The starting design is an 85-residue minibinder that lies against a transcriptional antiterminator from Hahella (possibly a single domain of it), mainly through its first and third helices.

Target sequence: MTSDYKPITCDRHDFLEIACLYHYDITIETIDEQRIRGQAVTTRTLADKTEWLVYKCDDSTRQIHLDRIKAITPLAPMARFQRQNIN

Starting binder: NKLQEEREAFRDDVGAALKKGIPSPETVKSFKTRYEQLLKAAKNDPTIKRKVNFTYRFLMPVTAEQIAAASGISVAEAAALLANQ

Computed backbone of the complex, before any changes:
């Protein structure tokens, strides 16, 4: 199937949309080497054109600027992707 | 922002449908209507347009694969059926 079927072409930010589509539990690696675990909720673009990932962590909703994300890794074994660099 | 909320609802509903298996052709048609409404509403917002298009694109190839597997037809045949709706 994959050899005879071209998969959806993804740029680096599209993996964040997939994570939000399925609400994956992910590990977020930051560019300053921190690791955050959360459930992906959505991405949002603010009036100043900055883009943020909204995620749930310990029953609270948090957000992180996309430029601060080094990589994301879904925890589910059946996730559509493995660790993907964002920046 | 009301448009951002509608985009998020669309993505969530598509994700929920894909988790349930192969969406019916009627369900896919309903998503197509919402997709077209969102594109029209987002005509001046290229970031929202890109995200709406990505969600809809993701639906088509996965739906074709699921239909092909369930129906015993090729992925190309399933994709053609979806494209003609």
């Amino acid at each position: 199937m994959t050899s005879d079927y071209k998969p959806i072409t993804c740029d680096r930010h599209d993996f964040l949309e997939i994570a939000c589509l399925y609400h994956y539990d992910i590990t977020i690696e930051t560019i300053d080497e921190q690791r955050i675990r959360g459930q992906a909720v959505t991405t949002r673009t603010l009036a100043d054109k900055t883009e943020w990932l909204v995620y749930k962590c310990d029953d609270s909703t948090r957000q992180i600027h996309l430029d601060r994300i080094k990589a994301i890794t879904p925890l589910a074994p059946m996730a559509r992707f493995q660790r993907q660099n964002i920046n | 922002n009301k448009l951002q909320e509608e985009r998020e609802a669309f993505r969530d509903d598509v994700g929920a449908a894909l988790k349930k298996g192969i969406p019916s052709p009627e369900t896919v048609k309903s998503f197509k209507t919402r997709y077209e409404q969102l594109l029209k509403a987002a005509k001046n917002d290229p970031t929202i347009k890109r995200k709406v298009n990505f969600t809809y694109r993701f639906l088509m190839p996965v739906t074709a694969e699921q239909i092909a597997a369930a129906s015993g037809i090729s992925v190309a045949e399933a994709a053609a059926l979806l494209a003609n709706q």

Binder helix 1 runs past the target's Thr42 to Arg44 strand and reaches target Leu21, Tyr22 and His23. Helix 3 faces the target helix carrying Asp14, Glu17 and Ile18, then continues toward target Tyr5, which helix 4 also touches. All structures and effects on binding here are computed, so treat them as plausible guesses rather than measurements.

## Variant 1: R11L

R11L may make the binder far less potent than the starting design. Binder Arg11 packs against target Cys20, Leu21 and Thr42, and hydrogen bonds to Thr42 and the Val41 backbone. With leucine, no reliable binding mode emerges. Leucine is hydrophobic but shorter and has no side-chain donors, so this site probably needs arginine's reach and polar tip.

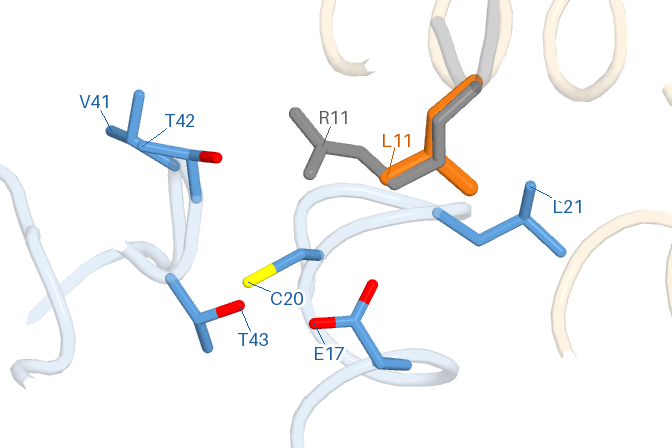
R11L laid onto the starting pose near target Cys20, Leu21 and Thr42, with the old side chain gray, the new one orange and target residues blue. Only one of the repeated predictions is pictured each time, with dashes for its possible hydrogen bonds; the description keeps to bonds found in a majority of the models.

## Variant 2: E8H+F54N

With E8H+F54N, the binder is expected to bind much less tightly. Binder Glu8 hydrogen bonds to target Thr42 and pairs with Arg44, while binder Phe54 covers target Cys10, Asp14, Glu17 and Ile18. The variant cannot be placed with confidence. It gives up both a negative charge and a large nonpolar surface, and either loss could be responsible.

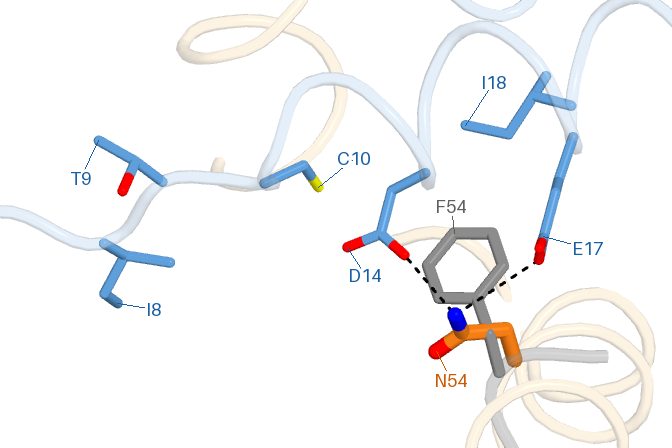
F54N beside target Cys10, Asp14, Glu17 and Ile18.

## Variant 3: R50N

Against the target, R50N makes for an essentially unchanged binder in the prediction. Binder Arg50 forms salt bridges with target Asp11 and Asp14, whereas asparagine holds no lasting contact. Binder Arg7 meanwhile gains a hydrogen bond to target Thr42. The lost bridges may be worth little, as is common when water competes for the charges. The starting design stays the current lead.

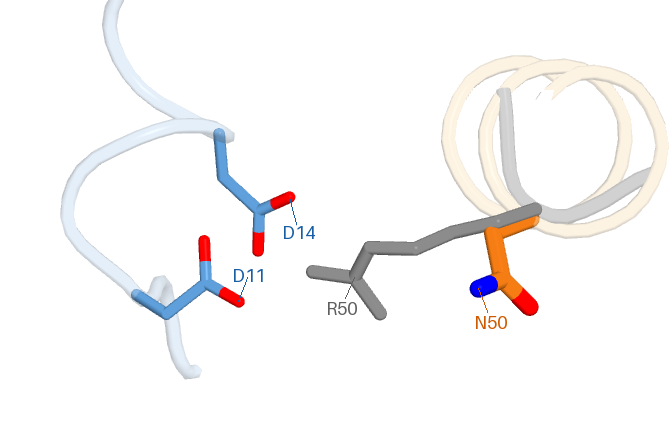
R50N with target Asp11 and Asp14.

## Variant 4: L18E

L18E may leave the binder far less potent than the current lead. Binder Leu18 rests against target Tyr22, and with glutamate the complex has no dependable pose. A likely reason is that a carboxylate is costly to shield from water beside an aromatic ring, though the binder's own packing could also suffer.

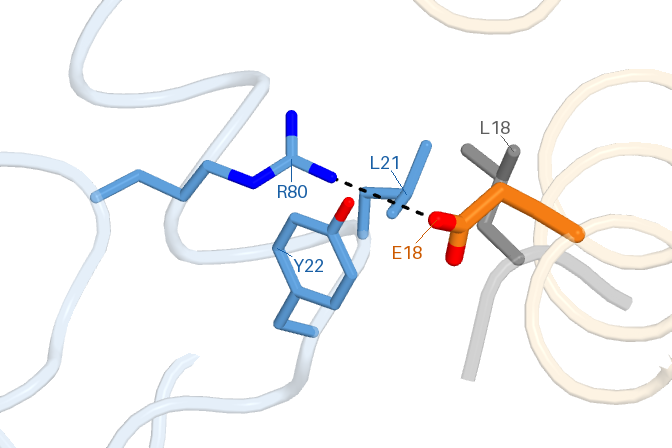
L18E near target Leu21, Tyr22 and Arg80.

## Variant 5: F54R

With F54R, binding is predicted to be much weaker. Arginine might seem a match for target Asp14 and Glu17, but no convincing arrangement results. Binder Phe54 also covers target Cys10 and Ile18, which suggests that the patch wants a flat, nonpolar face despite its acids. That fits the earlier variant containing F54N too.

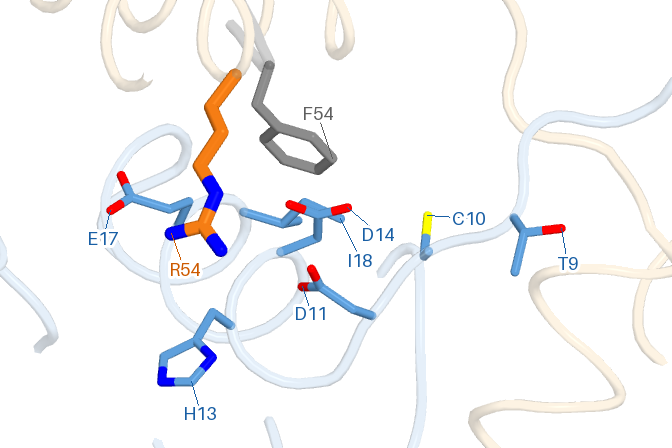
F54R among target Cys10, Asp14, Glu17 and Ile18.

## Variant 6: R57E

R57E makes for a worse predicted binder. Binder Arg57 hydrogen bonds to the backbone of target Thr9, and glutamate, which cannot donate that bond, finds no stable partner. The pose shifts: binder Gln4 and Arg7 leave the target's Thr43 backbone, Glu8 loses its bond to target Thr42, and Gln4 and Glu8 engage target Thr45 instead. Arg57 apparently helps hold the binder in register.

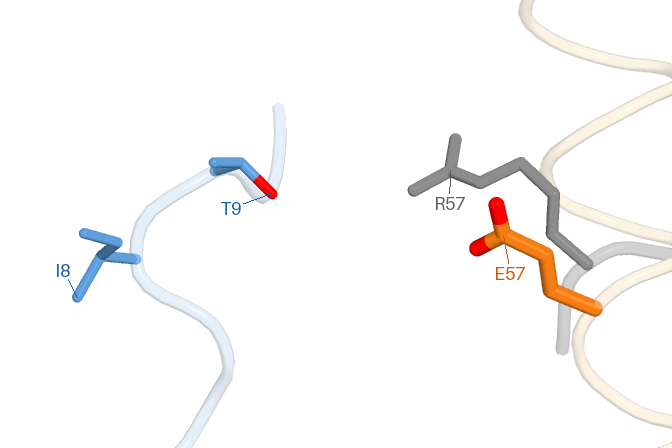
R57E next to target Ile8 and Thr9.

## Variant 7: K19A

K19A may render the binder less potent. Binder Lys19 lies against target Tyr22 and hydrogen bonds to its backbone, and alanine is too short for either job. Helix 1 again moves, losing the same bonds to target Thr42 and Thr43, while binder Glu8 reaches the target's Thr45 backbone and Arg11 picks up target Glu17 and Thr43. The lysine plausibly tethers this end of the helix.

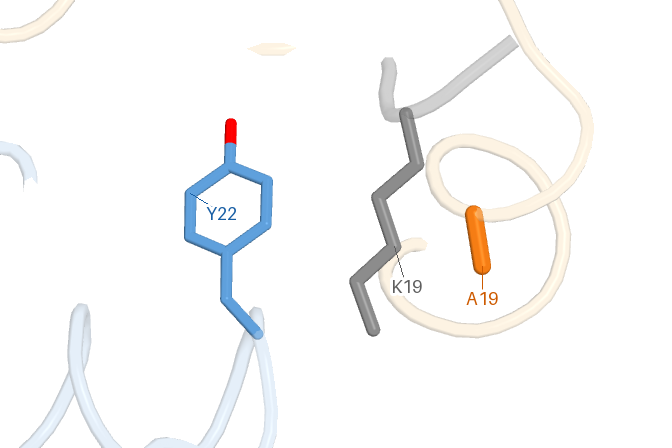
K19A beside target Tyr22.

## Variant 8: E8Q

With E8Q, the binder is expected to bind far less tightly. Glutamine keeps the size of binder Glu8 and could still hydrogen bond to target Thr42, but cannot form its salt bridge with target Arg44. No trustworthy pose is found. Such a conservative swap points to the negative charge as the important feature.

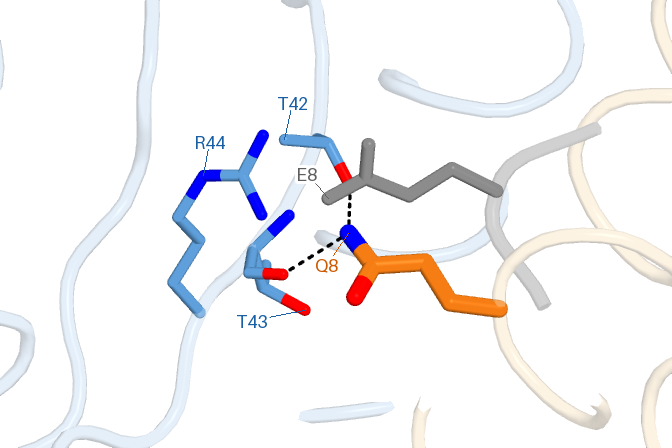
E8Q facing target Thr42, Thr43 and Arg44.

## Variant 9: E8D+I67T

E8D+I67T makes for a far better binder by prediction, and becomes the current lead. Binder Asp8 keeps the charge and the hydrogen bond to target Thr42, but loses the packing on Thr42 and the bridge to target Arg44. Binder position 67, in helix 3, has no persistent target contact as either residue. The contacts don't explain the gain, and this variant cannot apportion it between the mutations.

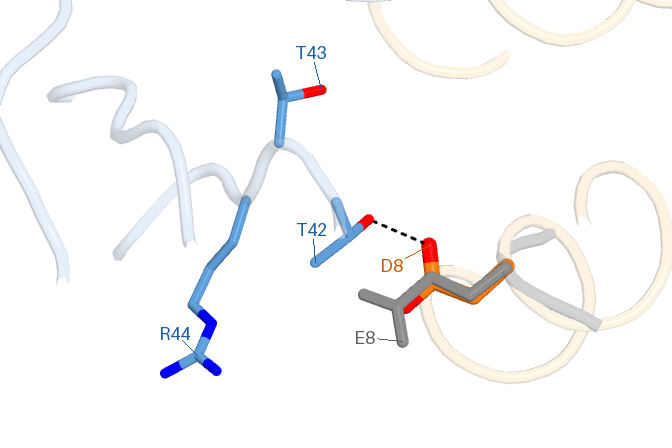
E8D alongside target Thr42, Thr43 and Arg44.

## Variant 10: R7A

R7A may make the binder much less potent than the new lead. Binder Arg7 pairs with target Glu17 and hydrogen bonds to the side chain and backbone of target Thr43. Alanine does none of this, and binder Arg50 and Lys51 reshuffle their contacts. Arg7 probably matters because it grips the target's helix and strand at once.

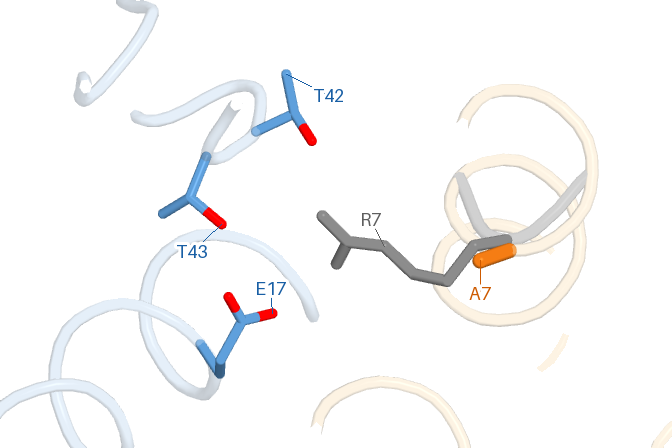
R7A with target Glu17, Thr42 and Thr43.

## Variant 11: R11G

With R11G, the expected binding is far weaker. Glycine only grazes target Leu21, giving up arginine's packing and its hydrogen bonds to target Val41 and Thr42. Binder Arg7 also loses the target's Thr43 backbone. Glycine may loosen the helix, but since leucine also fares badly here, the missing arginine is the simpler explanation.

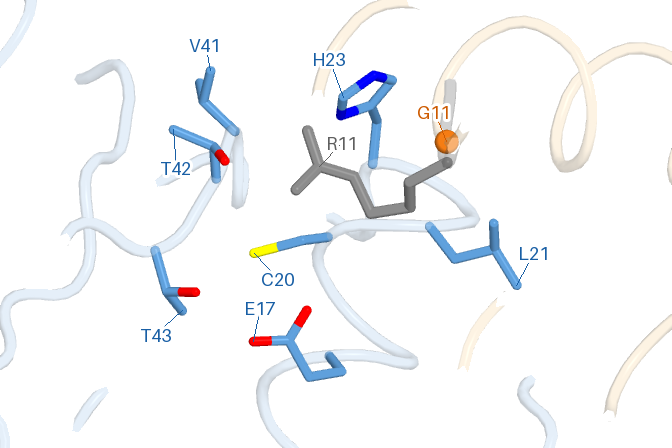
R11G near target Cys20, Leu21, Val41 and Thr42.

## Variant 12: D12Q

D12Q makes for a much worse binder in the model. Binder Asp12 hydrogen bonds to target His23, which the longer, neutral glutamine merely brushes. Next door, binder Arg11 trades its bond to the target's Val41 backbone for a salt bridge with target Glu17. The short carboxylate may both suit the histidine and help orient Arg11.

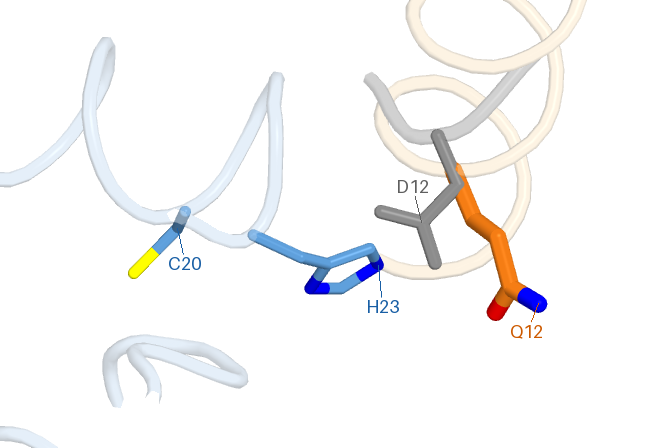
D12Q beside target Cys20 and His23.

## Variant 13: T63V

T63V may render the binder more potent, and is carried forward. Neither residue at this helix 3 position holds a target contact. Elsewhere, binder Phe58 gains packing on target Tyr22 and binder Glu65 pairs with target Arg80, while binder Val14 leaves target Leu21. Replacing a hydroxyl with a methyl may improve the binder's own packing and so adjust how helix 3 sits.

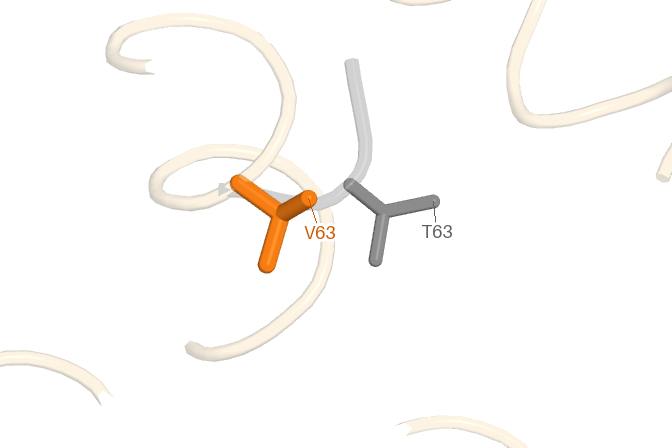
T63V with the previous binder laid onto the new pose, and no target residue close enough to draw.

## Variant 14: D8E

With D8E, the binder is expected to bind about as tightly, so the lead keeps Asp8. In this background Asp8 hydrogen bonds to target Thr42 and does pair with Arg44. Glutamate keeps the hydrogen bond and packs on Thr42, but lacks the bridge. Either acid seems to serve, even without a fixed salt bridge. This hints that I67T drove the earlier gain, though it is never tested alone.

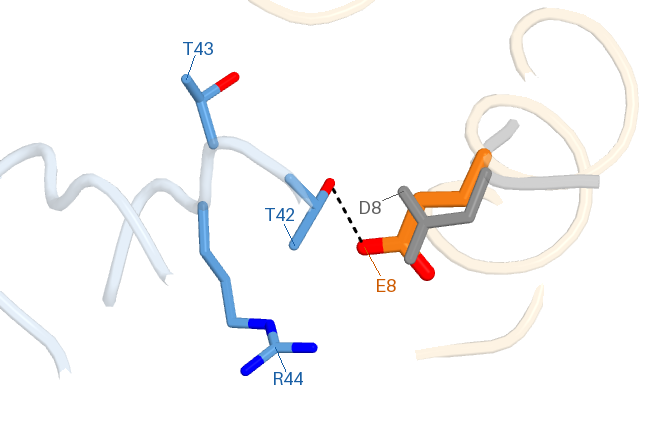
D8E next to target Thr42, Thr43 and Arg44.

## Variant 15: P61M

P61M makes for a better predicted binder and becomes the current lead. Binder Pro61 touches target Tyr5 in the starting design, but by now has no consistent contact. Methionine packs against both Tyr5 and Ile8 of the target. Its long, flexible side chain probably fits this nonpolar loop surface, and removing a proline may also relax helix 3.

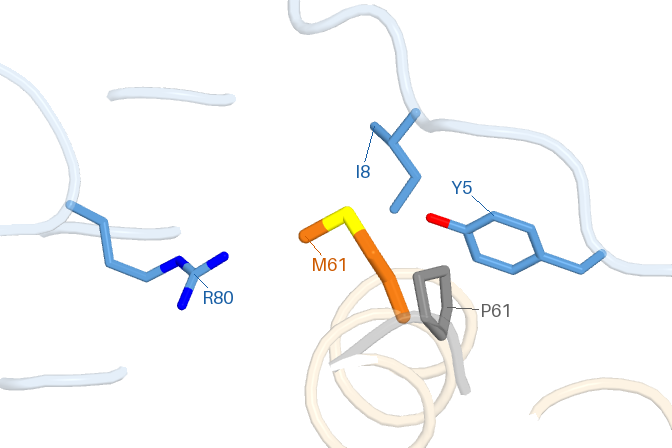
P61M near target Tyr5, Ile8 and Arg80, with the previous binder laid onto the new pose.

## Variant 16: D12P

D12P may leave the binder far less potent. The hydrogen bond to target His23 disappears, and binder Arg7 loses target Glu17, Thr42 and the Thr43 backbone, while binder Arg11 turns toward Glu17 and Thr43. Proline probably distorts helix 1, but the glutamine result suggests that losing the aspartate is costly in itself.

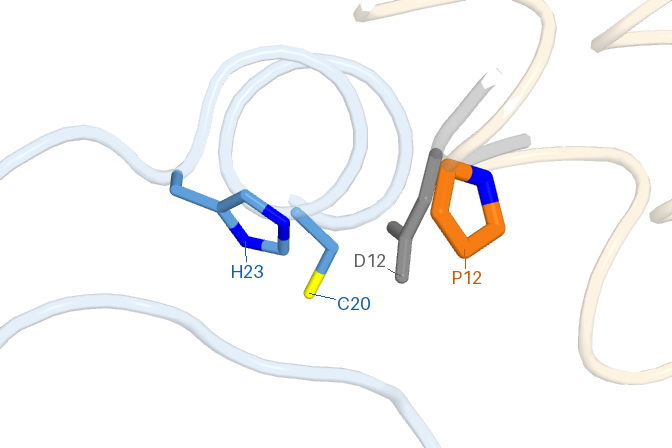
D12P with target Cys20 and His23.

## Variant 17: T47I

With T47I, predicted binding is about the same, and the mutation is not kept. Binder Thr47 skims target Thr45, and isoleucine makes only glancing contact with target Thr45 and Glu51. Presumably too little surface is buried at this polar edge for extra hydrophobicity to help.

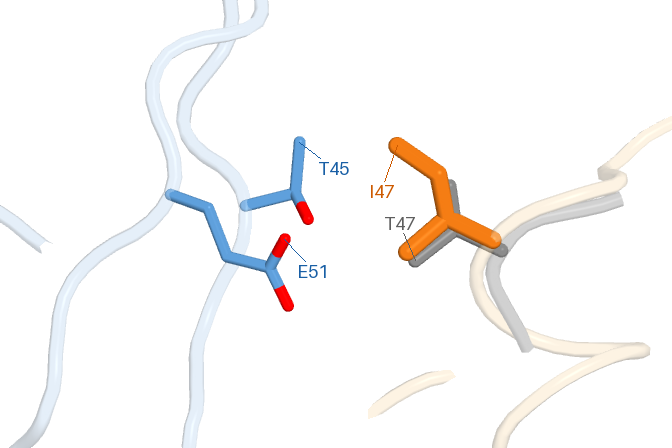
T47I near target Thr45 and Glu51.

## What the target wants

The best design carries E8D+I67T+T63V+P61M. It is predicted to bind far better than the start, with a confidently modelled interface.

Final binder: NKLQEERDAFRDDVGAALKKGIPSPETVKSFKTRYEQLLKAAKNDPTIKRKVNFTYRFLMMVVAEQTAAASGISVAEAAALLANQ

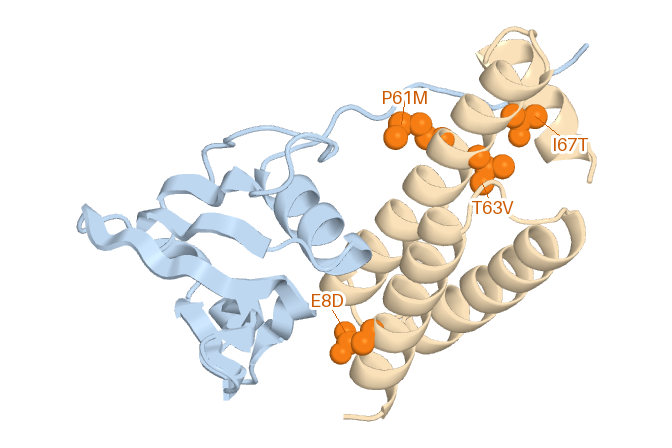
The whole final complex, with the target pale blue, the binder pale orange and side chains that differ from the start as orange spheres.

On binder helix 1, the predictions favor a precise polar network. Arg7 links target Glu17 to Thr42 and Thr43, and Arg11 lies over target Cys20 and Leu21 while bonding to Val41 and Thr42. Position 8 needs an acid of either length by target Thr42, and position 12 does best with aspartate facing target His23. Toward target Tyr22, keep binder Leu18 nonpolar and Lys19 long enough to reach the backbone.

On binder helix 3, they favor nonpolar coverage: Phe54 over target Cys10 and Ile18, and Met61 on target Tyr5 and Ile8. Binder Phe58 extends that surface to target Leu21 and Tyr22, and binder Lys51 and Glu65 pair with target Glu51 and Arg80, though these positions are never varied. Binder Arg57, which ends up against target Ile8, is preferred to an acid. Binder positions 47 and 50 tolerate the swaps tried, while Val63 and probably Thr67 help without touching the target.

The changes to avoid, by these predictions, are trimming binder Arg7, Arg11 or Lys19, neutralizing the acids at 8 and 12, putting proline at 12, and placing a charge at 18 or 54.